# Mutational analysis of a minibinder against a RidA family protein

Target, a RidA family protein from an Acidimicrobiia bacterium: MSRTAVDLPLYPGFEGPYSQGAAGGGILYTSGQLPFDPEAGRIVDGPVEAQVRTCLQNIERIVVAGGSGMDCVIRCCVFARRYSDFQAVSRAYAEAFSEPYPARTFITVADLPEGVDVIIEAVAFVPESLPAQHE

Starting design, a minibinder of 92 residues: MKLRARLYVRIRNEEGKTAYVRIEVDADSREDVAKEFIKRVVEELGDFADEDEVEEVLEKLLEKLKDRDYAEIKAKKGDLVIYLMADIEKYD

Predicted starting complex, target first:
Amino acid sequence: MSRTAVDLPLYPGFEGPYSQGAAGGGILYTSGQLPFDPEAGRIVDGPVEAQVRTCLQNIERIVVAGGSGMDCVIRCCVFARRYSDFQAVSRAYAEAFSEPYPARTFITVADLPEGVDVIIEAVAFVPESLPAQHE
Amino acid sequence: MKLRARLYVRIRNEEGKTAYVRIEVDADSREDVAKEFIKRVVEELGDFADEDEVEEVLEKLLEKLKDRDYAEIKAKKGDLVIYLMADIEKYD
Repeated sequence: MSRTAVDLPLYPGFEGPYSQGAAGGGILYTSGQLPFDPEAGRIVDGPVEAQVRTCLQNIERIVVAGGSGMDCVIRCCVFARRYSDFQAVSRAYAEAFSEPYPARTFITVADLPEGVDVIIEAVAFVPESLPAQHE
Repeated sequence: MKLRARLYVRIRNEEGKTAYVRIEVDADSREDVAKEFIKRVVEELGDFADEDEVEEVLEKLLEKLKDRDYAEIKAKKGDLVIYLMADIEKYD
């Protein structure tokens, strides 16, 4: 068995020795998603809630491209600049999920890129395809 | 000039079931990509979801793809939830 990569042509300045998503054994891992809006071509300005929504939109794009979806996400890690943003992050985060919720870690970090207040990564299971199964 | 295009389809149907379809096409023009995407989506989904509703959303996505190499669209039509994403890559 080998690792498969998920890469979308949405982030042409964010290249390196990593994939946007990687899957193996029916589980898909995303890289840490910046609050980068691919249509605008920039990091989202504004309150941390807007950045959280954008991070989660990027996660959705990657998991869907990998044959999964937000309802298949089992874990998220939230890396935030300030603990004082905890409630604002949680409000925006809740918009992306319904019960039962994925497991979550929220932690503050020493530094993030300029203009970035939050990064989010996710783990999702990859269900079998419908209407047909392909190898 | 040759194109490689990919369409990612995630649909939750009115029964609450979810399907994922990935379609990859090699074609000589964006027009041919569009025609093949429509044909393949209909073939791959069968009776899983209302064909007219899915095709309507796909046509909106294809309109966006006329002048860009990536497009996405989300639609909710009652309990039917459709998420489409597509990319086009030029090669050789």

The site centers on a target helix bearing the charged E60 and R61 and the nonpolar V64 and A65. Beside it lie the target's loop from D7 to L10 and its stretch from G67 to D71. The binder covers this surface mainly with side chains from its four β-strands.

All structures here are models, and every statement about binding is a prediction drawn from the modeled interface, not a measurement. Each variant is built on and compared with the current lead, initially the starting design. Residues belong to the binder unless marked as the target's.

## Variant 1: Y83R

Y83R is computed to be unfavorable. On strand 4, Y83 rests against target E60 and V64. Arginine keeps those contacts and adds a salt bridge to target E60, but it also brings a positive charge near target R61. That repulsion may outweigh the new ion pair.

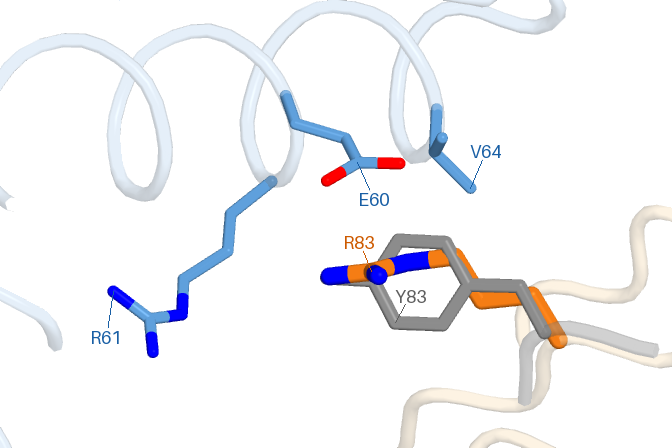
Y83R beside target E60, R61 and V64, with the old side chain in gray, the new one in orange and target residues in blue. Throughout, dashed lines are the polar contacts of just the one model drawn; the text counts only contacts that most of the models share.

## Variant 2: E44D

E44D makes little difference in silico and is not kept. E44, on helix 1, only grazes target H134. The shorter aspartate forms a hydrogen bond with that histidine, and R40 also comes to lie against it. Contacts so near the target's C-terminus may be too peripheral to matter.

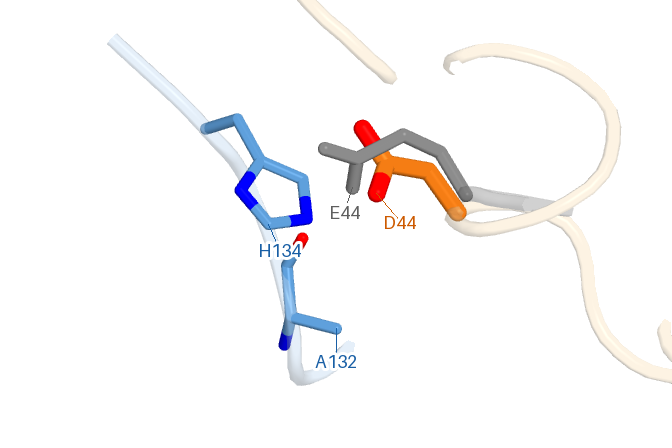
E44D with target A132 and H134.

## Variant 3: E72Q + Y83R

E72Q + Y83R underperforms the starting design by a wide margin in silico. Originally, E72 on strand 3 forms a salt bridge with target R61, while Y83 covers target E60 and V64. The variant cannot be placed reliably on the target, so its contacts are unknown. Since Y83R alone costs less, removing the acid opposite target R61 probably adds to the damage.

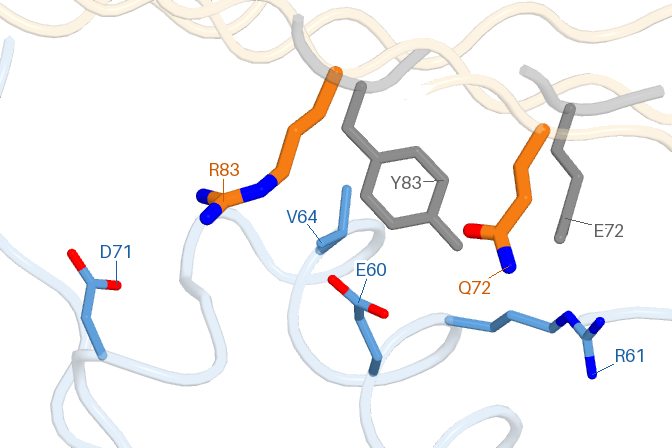
E72Q + Y83R with target E60, R61, V64 and D71.

## Variant 4: Y70F + E72D

Y70F + E72D is computed to be favorable and becomes the current lead. On strand 3, Y70 touches only target L10, whereas F70 also reaches target P9, P38 and R61. D72 preserves the salt bridge to target R61, although it sits near the like charge of target E39. Elsewhere, K64 pairs with target E39, M85 gains target L8, and A19 leaves target L130.

Losing the hydroxyl may let the ring settle among nonpolar side chains, but neither mutation is tested alone, so the gain belongs to the pair.

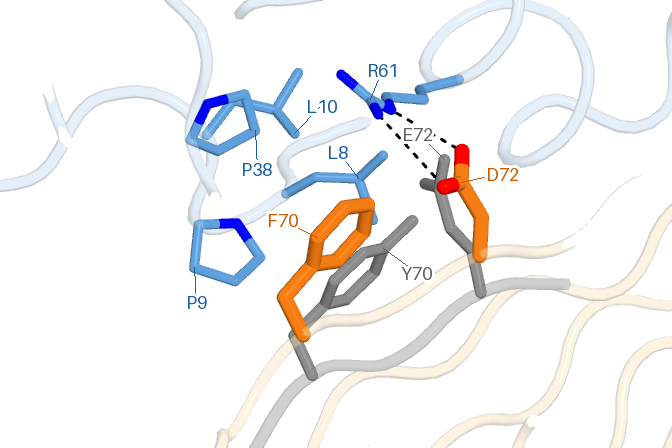
Y70F + E72D with target L8, P9, L10, P38 and R61.

## Variant 5: D72Y

D72Y is computed to be strongly unfavorable. Tyrosine lies against target E39 and R61 and makes a hydrogen bond to the latter, but the aspartate's salt bridge is gone. A neutral hydrogen bond seems a poor substitute for charge pairing with the arginine, even with the repulsion from target E39 removed.

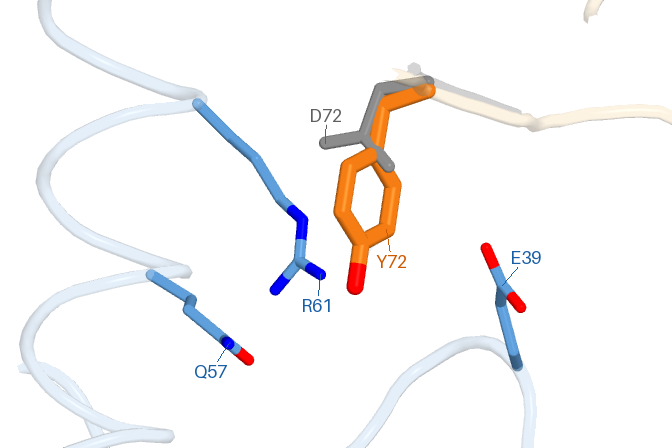
D72Y with target E39, Q57 and R61.

## Variant 6: Y83H

With Y83H, the design is about level with the current lead in silico, and tyrosine is retained. Histidine keeps the contact with target E60 but not that with target V64, while K74 gains packing against target E60. The position appears to tolerate a smaller, largely uncharged ring.

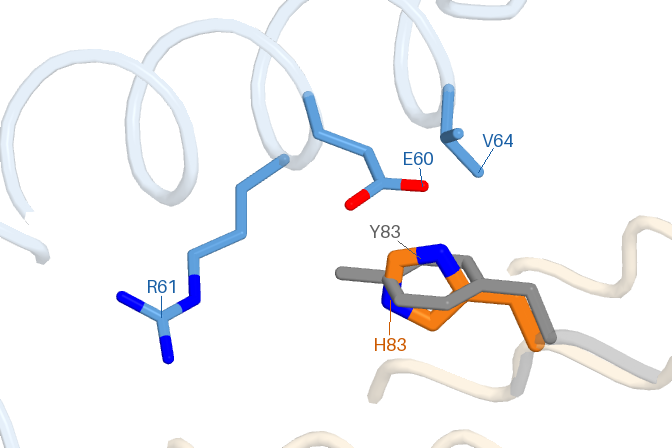
Y83H with target E60, R61 and V64.

## Variant 7: R10T + Y83E

In silico, R10T + Y83E greatly underperforms the current lead. R10, on strand 1, donates a hydrogen bond to the backbone of target S68, lies on target G69 and forms a salt bridge with target D71. Threonine makes no lasting contact. E83 gives up the tyrosine's packing and places an acid near target E60.

The binder also shifts, with Y8 trading target L8 for target V64 and Y20 leaving target G67. Both the lost polar anchor and the new repulsion could contribute.

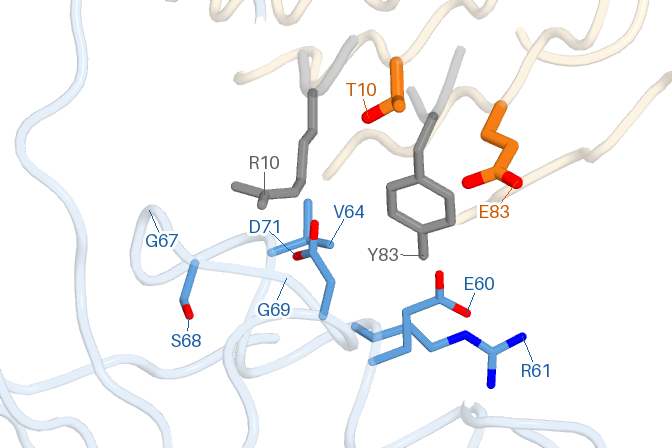
R10T + Y83E with target E60, R61, V64, G67, S68, G69 and D71.

## Variant 8: R10H + F70M

R10H + F70M is computed to be unfavorable. H10 touches target V64 and G69 but lacks the arginine's hydrogen bond and salt bridge. M70 keeps target P38 and R61 while losing target P9 and L10, perhaps because a flexible chain covers the loop less well than a ring. A new hydrogen bond from Y20 to target D71 apparently does not compensate, and the cost cannot be assigned to either mutation.

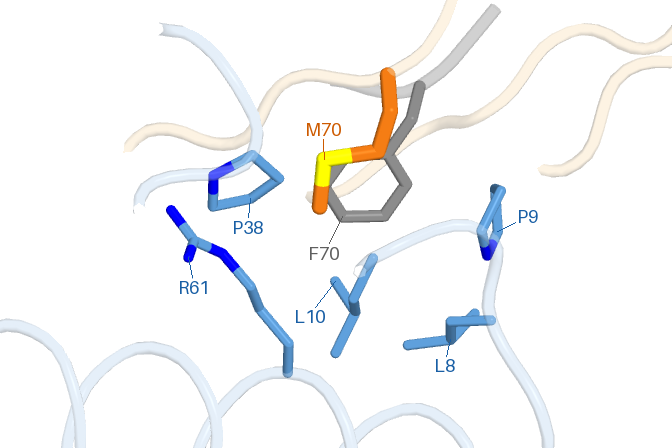
F70M with target L8, P9, L10, P38 and R61.

## Variant 9: Y20L + Y83R

The pair Y20L + Y83R underperforms in silico. On strand 2, leucine touches target G67 just as Y20 does. R83 again forms a salt bridge with target E60 close to the positive target R61, and here it also loses target V64. This agrees with the result for Y83R alone and leaves the effect of Y20L unresolved.

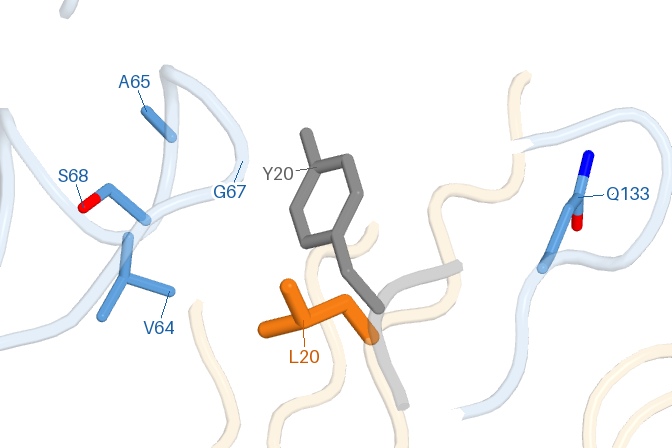
Y20L with target V64, A65, G67, S68 and Q133.

## Variant 10: D72Q

D72Q underperforms the current lead severely in silico. Glutamine still lies against target R61 and accepts a hydrogen bond from it, but an amide cannot form a salt bridge. The ion pair between K64 and target E39 also disappears. As with tyrosine, the likely problem is the missing negative charge.

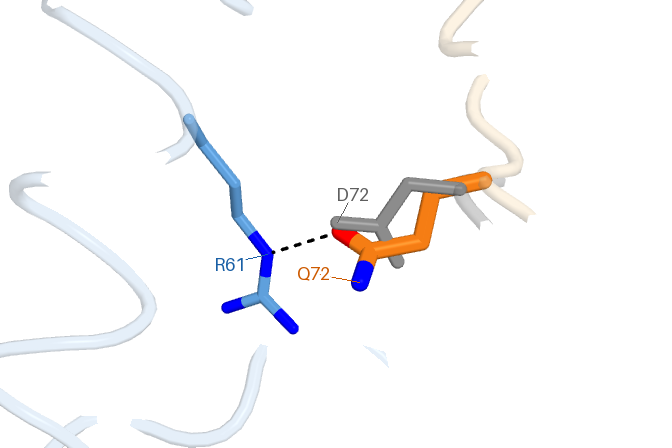
D72Q with target R61.

## Variant 11: Y8F

Y8F outperforms the current lead in silico and is carried forward with Y70F + E72D. Either ring on strand 1 rests against target L8 and A65, so the contacts do not explain the gain. One possibility is that this nonpolar patch suits a ring with no hydroxyl to desolvate.

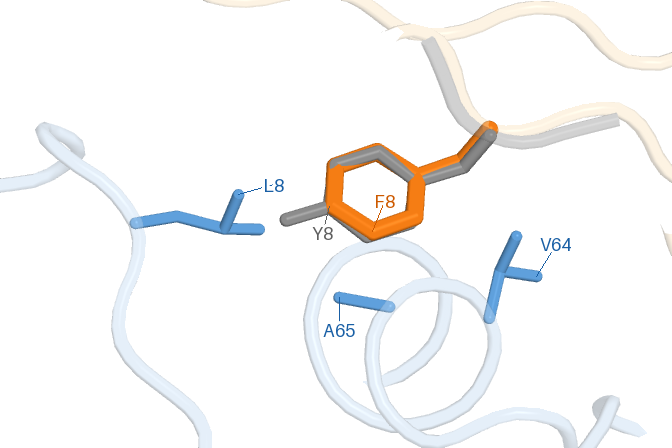
Y8F with target L8, V64 and A65.

## Variant 12: K64A

K64A is computed to be roughly neutral and is not adopted. In the current lead, K64 on helix 2 only brushes target E39, and alanine has no persistent partner. R10 and Y20 pick up packing on target S68 and V64, respectively. The lysine's salt bridge, present in some models and absent in others, appears dispensable.

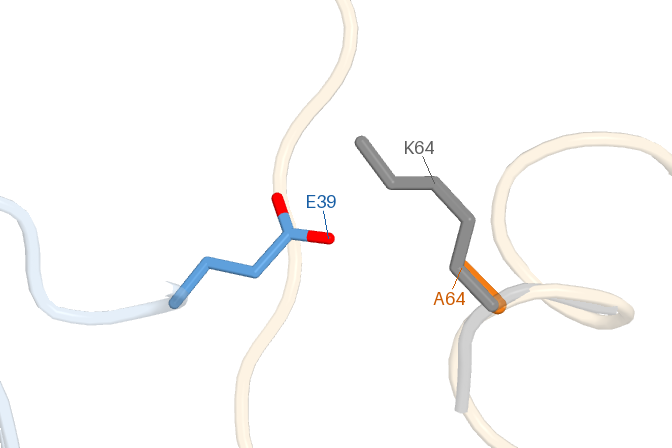
K64A with target E39.

## Variant 13: D72Y

Repeated in the design carrying F8, D72Y is again computed to be highly unfavorable. Tyrosine once more keeps the packing on target R61 and replaces the salt bridge with a hydrogen bond. The same result in a different background strengthens the inference that this position needs a carboxylate.

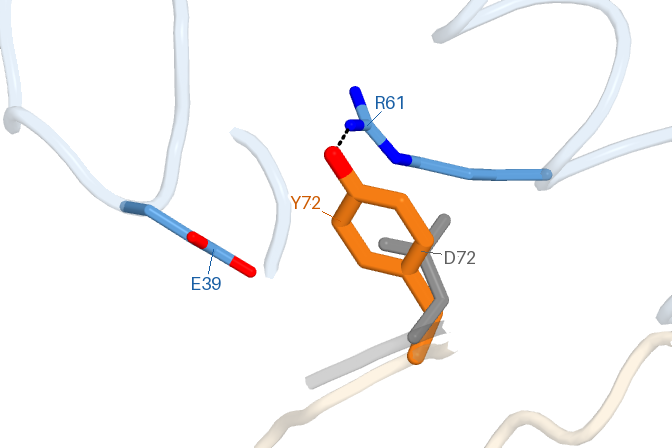
D72Y with target E39 and R61.

## Variant 14: F8A + E44D

F8A + E44D underperforms heavily in silico. Without its ring, position 8 loses target L8 and A65 and scarcely reaches target V64. D44 exchanges a glancing contact with target Q133 for packing and a hydrogen bond on target H134. Because E44D alone changes little in the starting design, the lost nonpolar bulk is the more likely cause, though F8A is not tested separately.

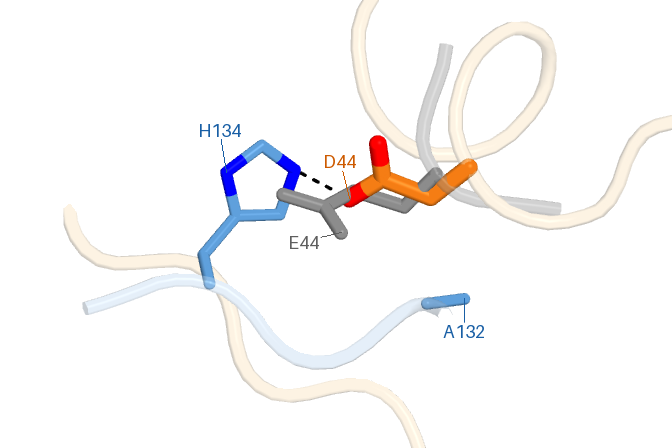
E44D with target A132 and H134.

## Variant 15: F8I + A19Q

The combination F8I + A19Q is computed to be unfavorable. Isoleucine retains target A65 but not target L8, and Q19 on strand 2 loses the alanine's contact with target A132. R12 gains a salt bridge to target D71, while R6 loses its hydrogen bond to the backbone of target D7 and R10 leaves target G69. A branched side chain may span the patch less well than a ring, but A19Q could also contribute.

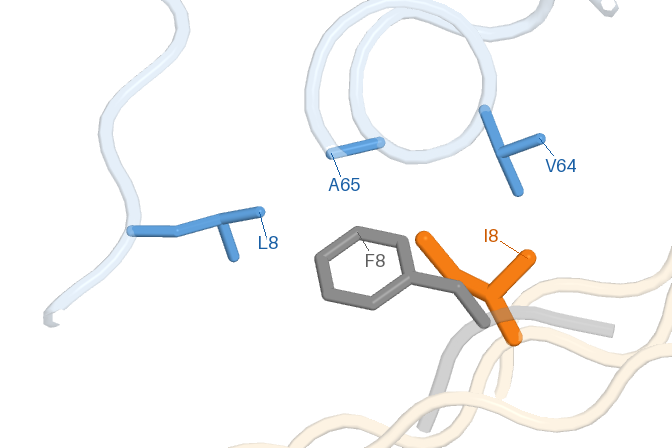
F8I with target L8, V64 and A65.

## Variant 16: R6H + F70I

In silico, R6H + F70I underperforms the current lead. On strand 1, histidine fails to reproduce the hydrogen bond from R6 to the backbone of target D7. I70 keeps target P9, L10 and P38 but loses target L8 and R61. The binder moves, giving D72 a backbone hydrogen bond with target E39 and taking M85 off target V64. Reduced reach at either mutated position could account for the result.

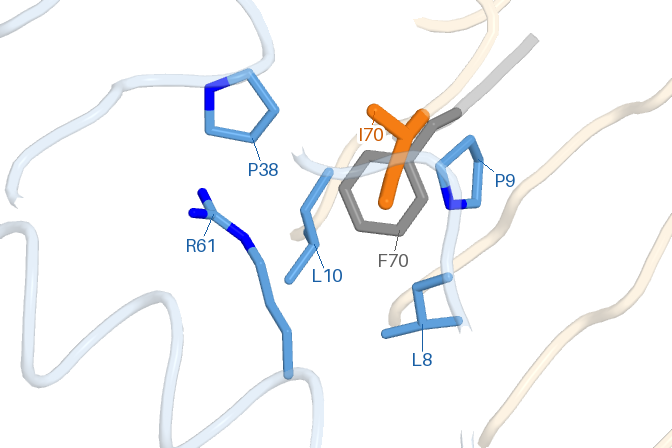
F70I with target L8, P9, L10, P38 and R61.

## Variant 17: E51V

E51V leaves predicted binding essentially unchanged, and the current lead stands. Neither glutamate nor valine at this helix 2 position makes sustained contact with the target, which probably explains the tolerance. R10 gains packing on target S68 without evident benefit.

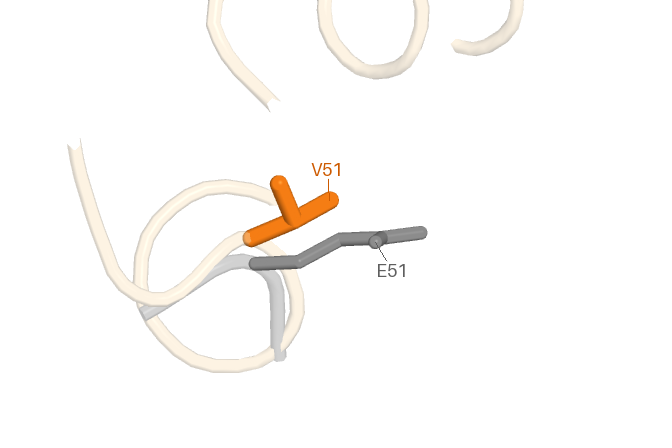
E51V, with no target residue near enough to be drawn.

## Variant 18: M85I

M85I is computed to be favorable and is kept. On strand 4, methionine lies against target L8, R61, V64 and A65, and isoleucine retains all but the last. The contacts alone therefore do not account for the improvement. A β-branched side chain generally suits a strand and has less flexibility to lose on binding, either of which may help.

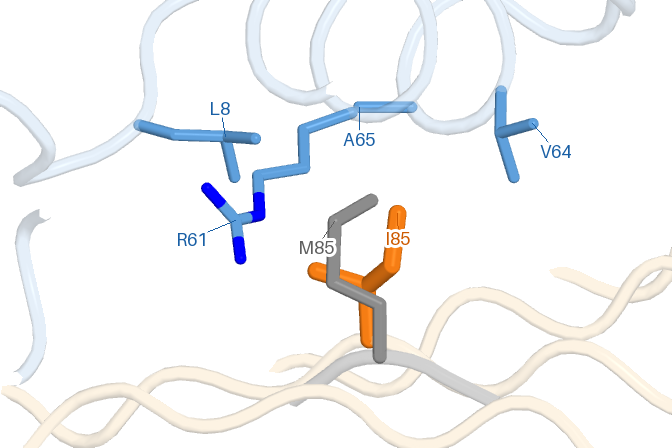
M85I with target L8, R61, V64 and A65.

## The final design: Y8F + Y70F + E72D + M85I

The best design overall carries Y8F + Y70F + E72D + M85I. It far outperforms the starting design in silico, and its interface is predicted with confidence.

Final sequence: MKLRARLFVRIRNEEGKTAYVRIEVDADSREDVAKEFIKRVVEELGDFADEDEVEEVLEKLLEKLKDRDFADIKAKKGDLVIYLIADIEKYD

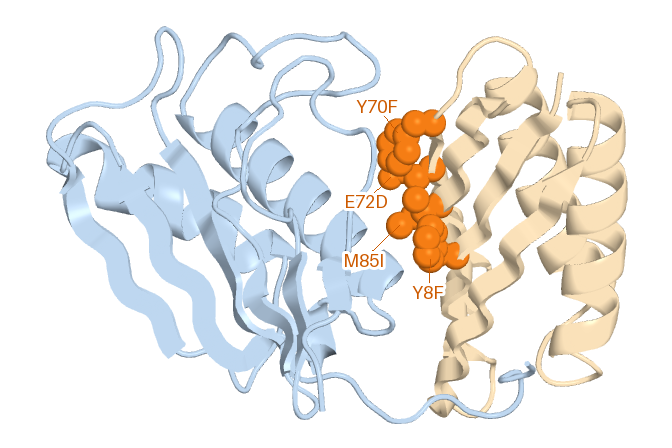
The whole final complex, with the target in pale blue, the binder in pale orange and the side chains that differ from the start as orange spheres.

## What this target wants from a binder

The predictions favor a nonpolar center built from positions 8, 70 and 85. F70 spans target L8, P9, L10, P38 and R61, F8 covers target A65, and I85 meets target L8, R61 and V64. Phenylalanine is preferred to tyrosine at position 8, and isoleucine to methionine at position 85. Every variant lacking a ring at 8 or 70 underperforms in silico, although each carries a second mutation.

The clearest polar preference is for an acid at position 72, paired with target R61. Replacing the aspartate with glutamine or tyrosine is computed to be very costly, even though both form hydrogen bonds. On the weaker evidence of paired mutations, the predictions also favor keeping R10, which reaches target S68 and D71, and R6, which reaches the backbone of target D7.

At position 83 the models accept tyrosine or histidine and disfavor charged replacements, plausibly because target E60 and R61 sit side by side and either sign finds a like charge. Mutations at positions 44, 51 and 64 make little predicted difference. Overall, the predictions favor preserving the nonpolar center and the salt bridge to target R61 over adding polar contacts at the rim.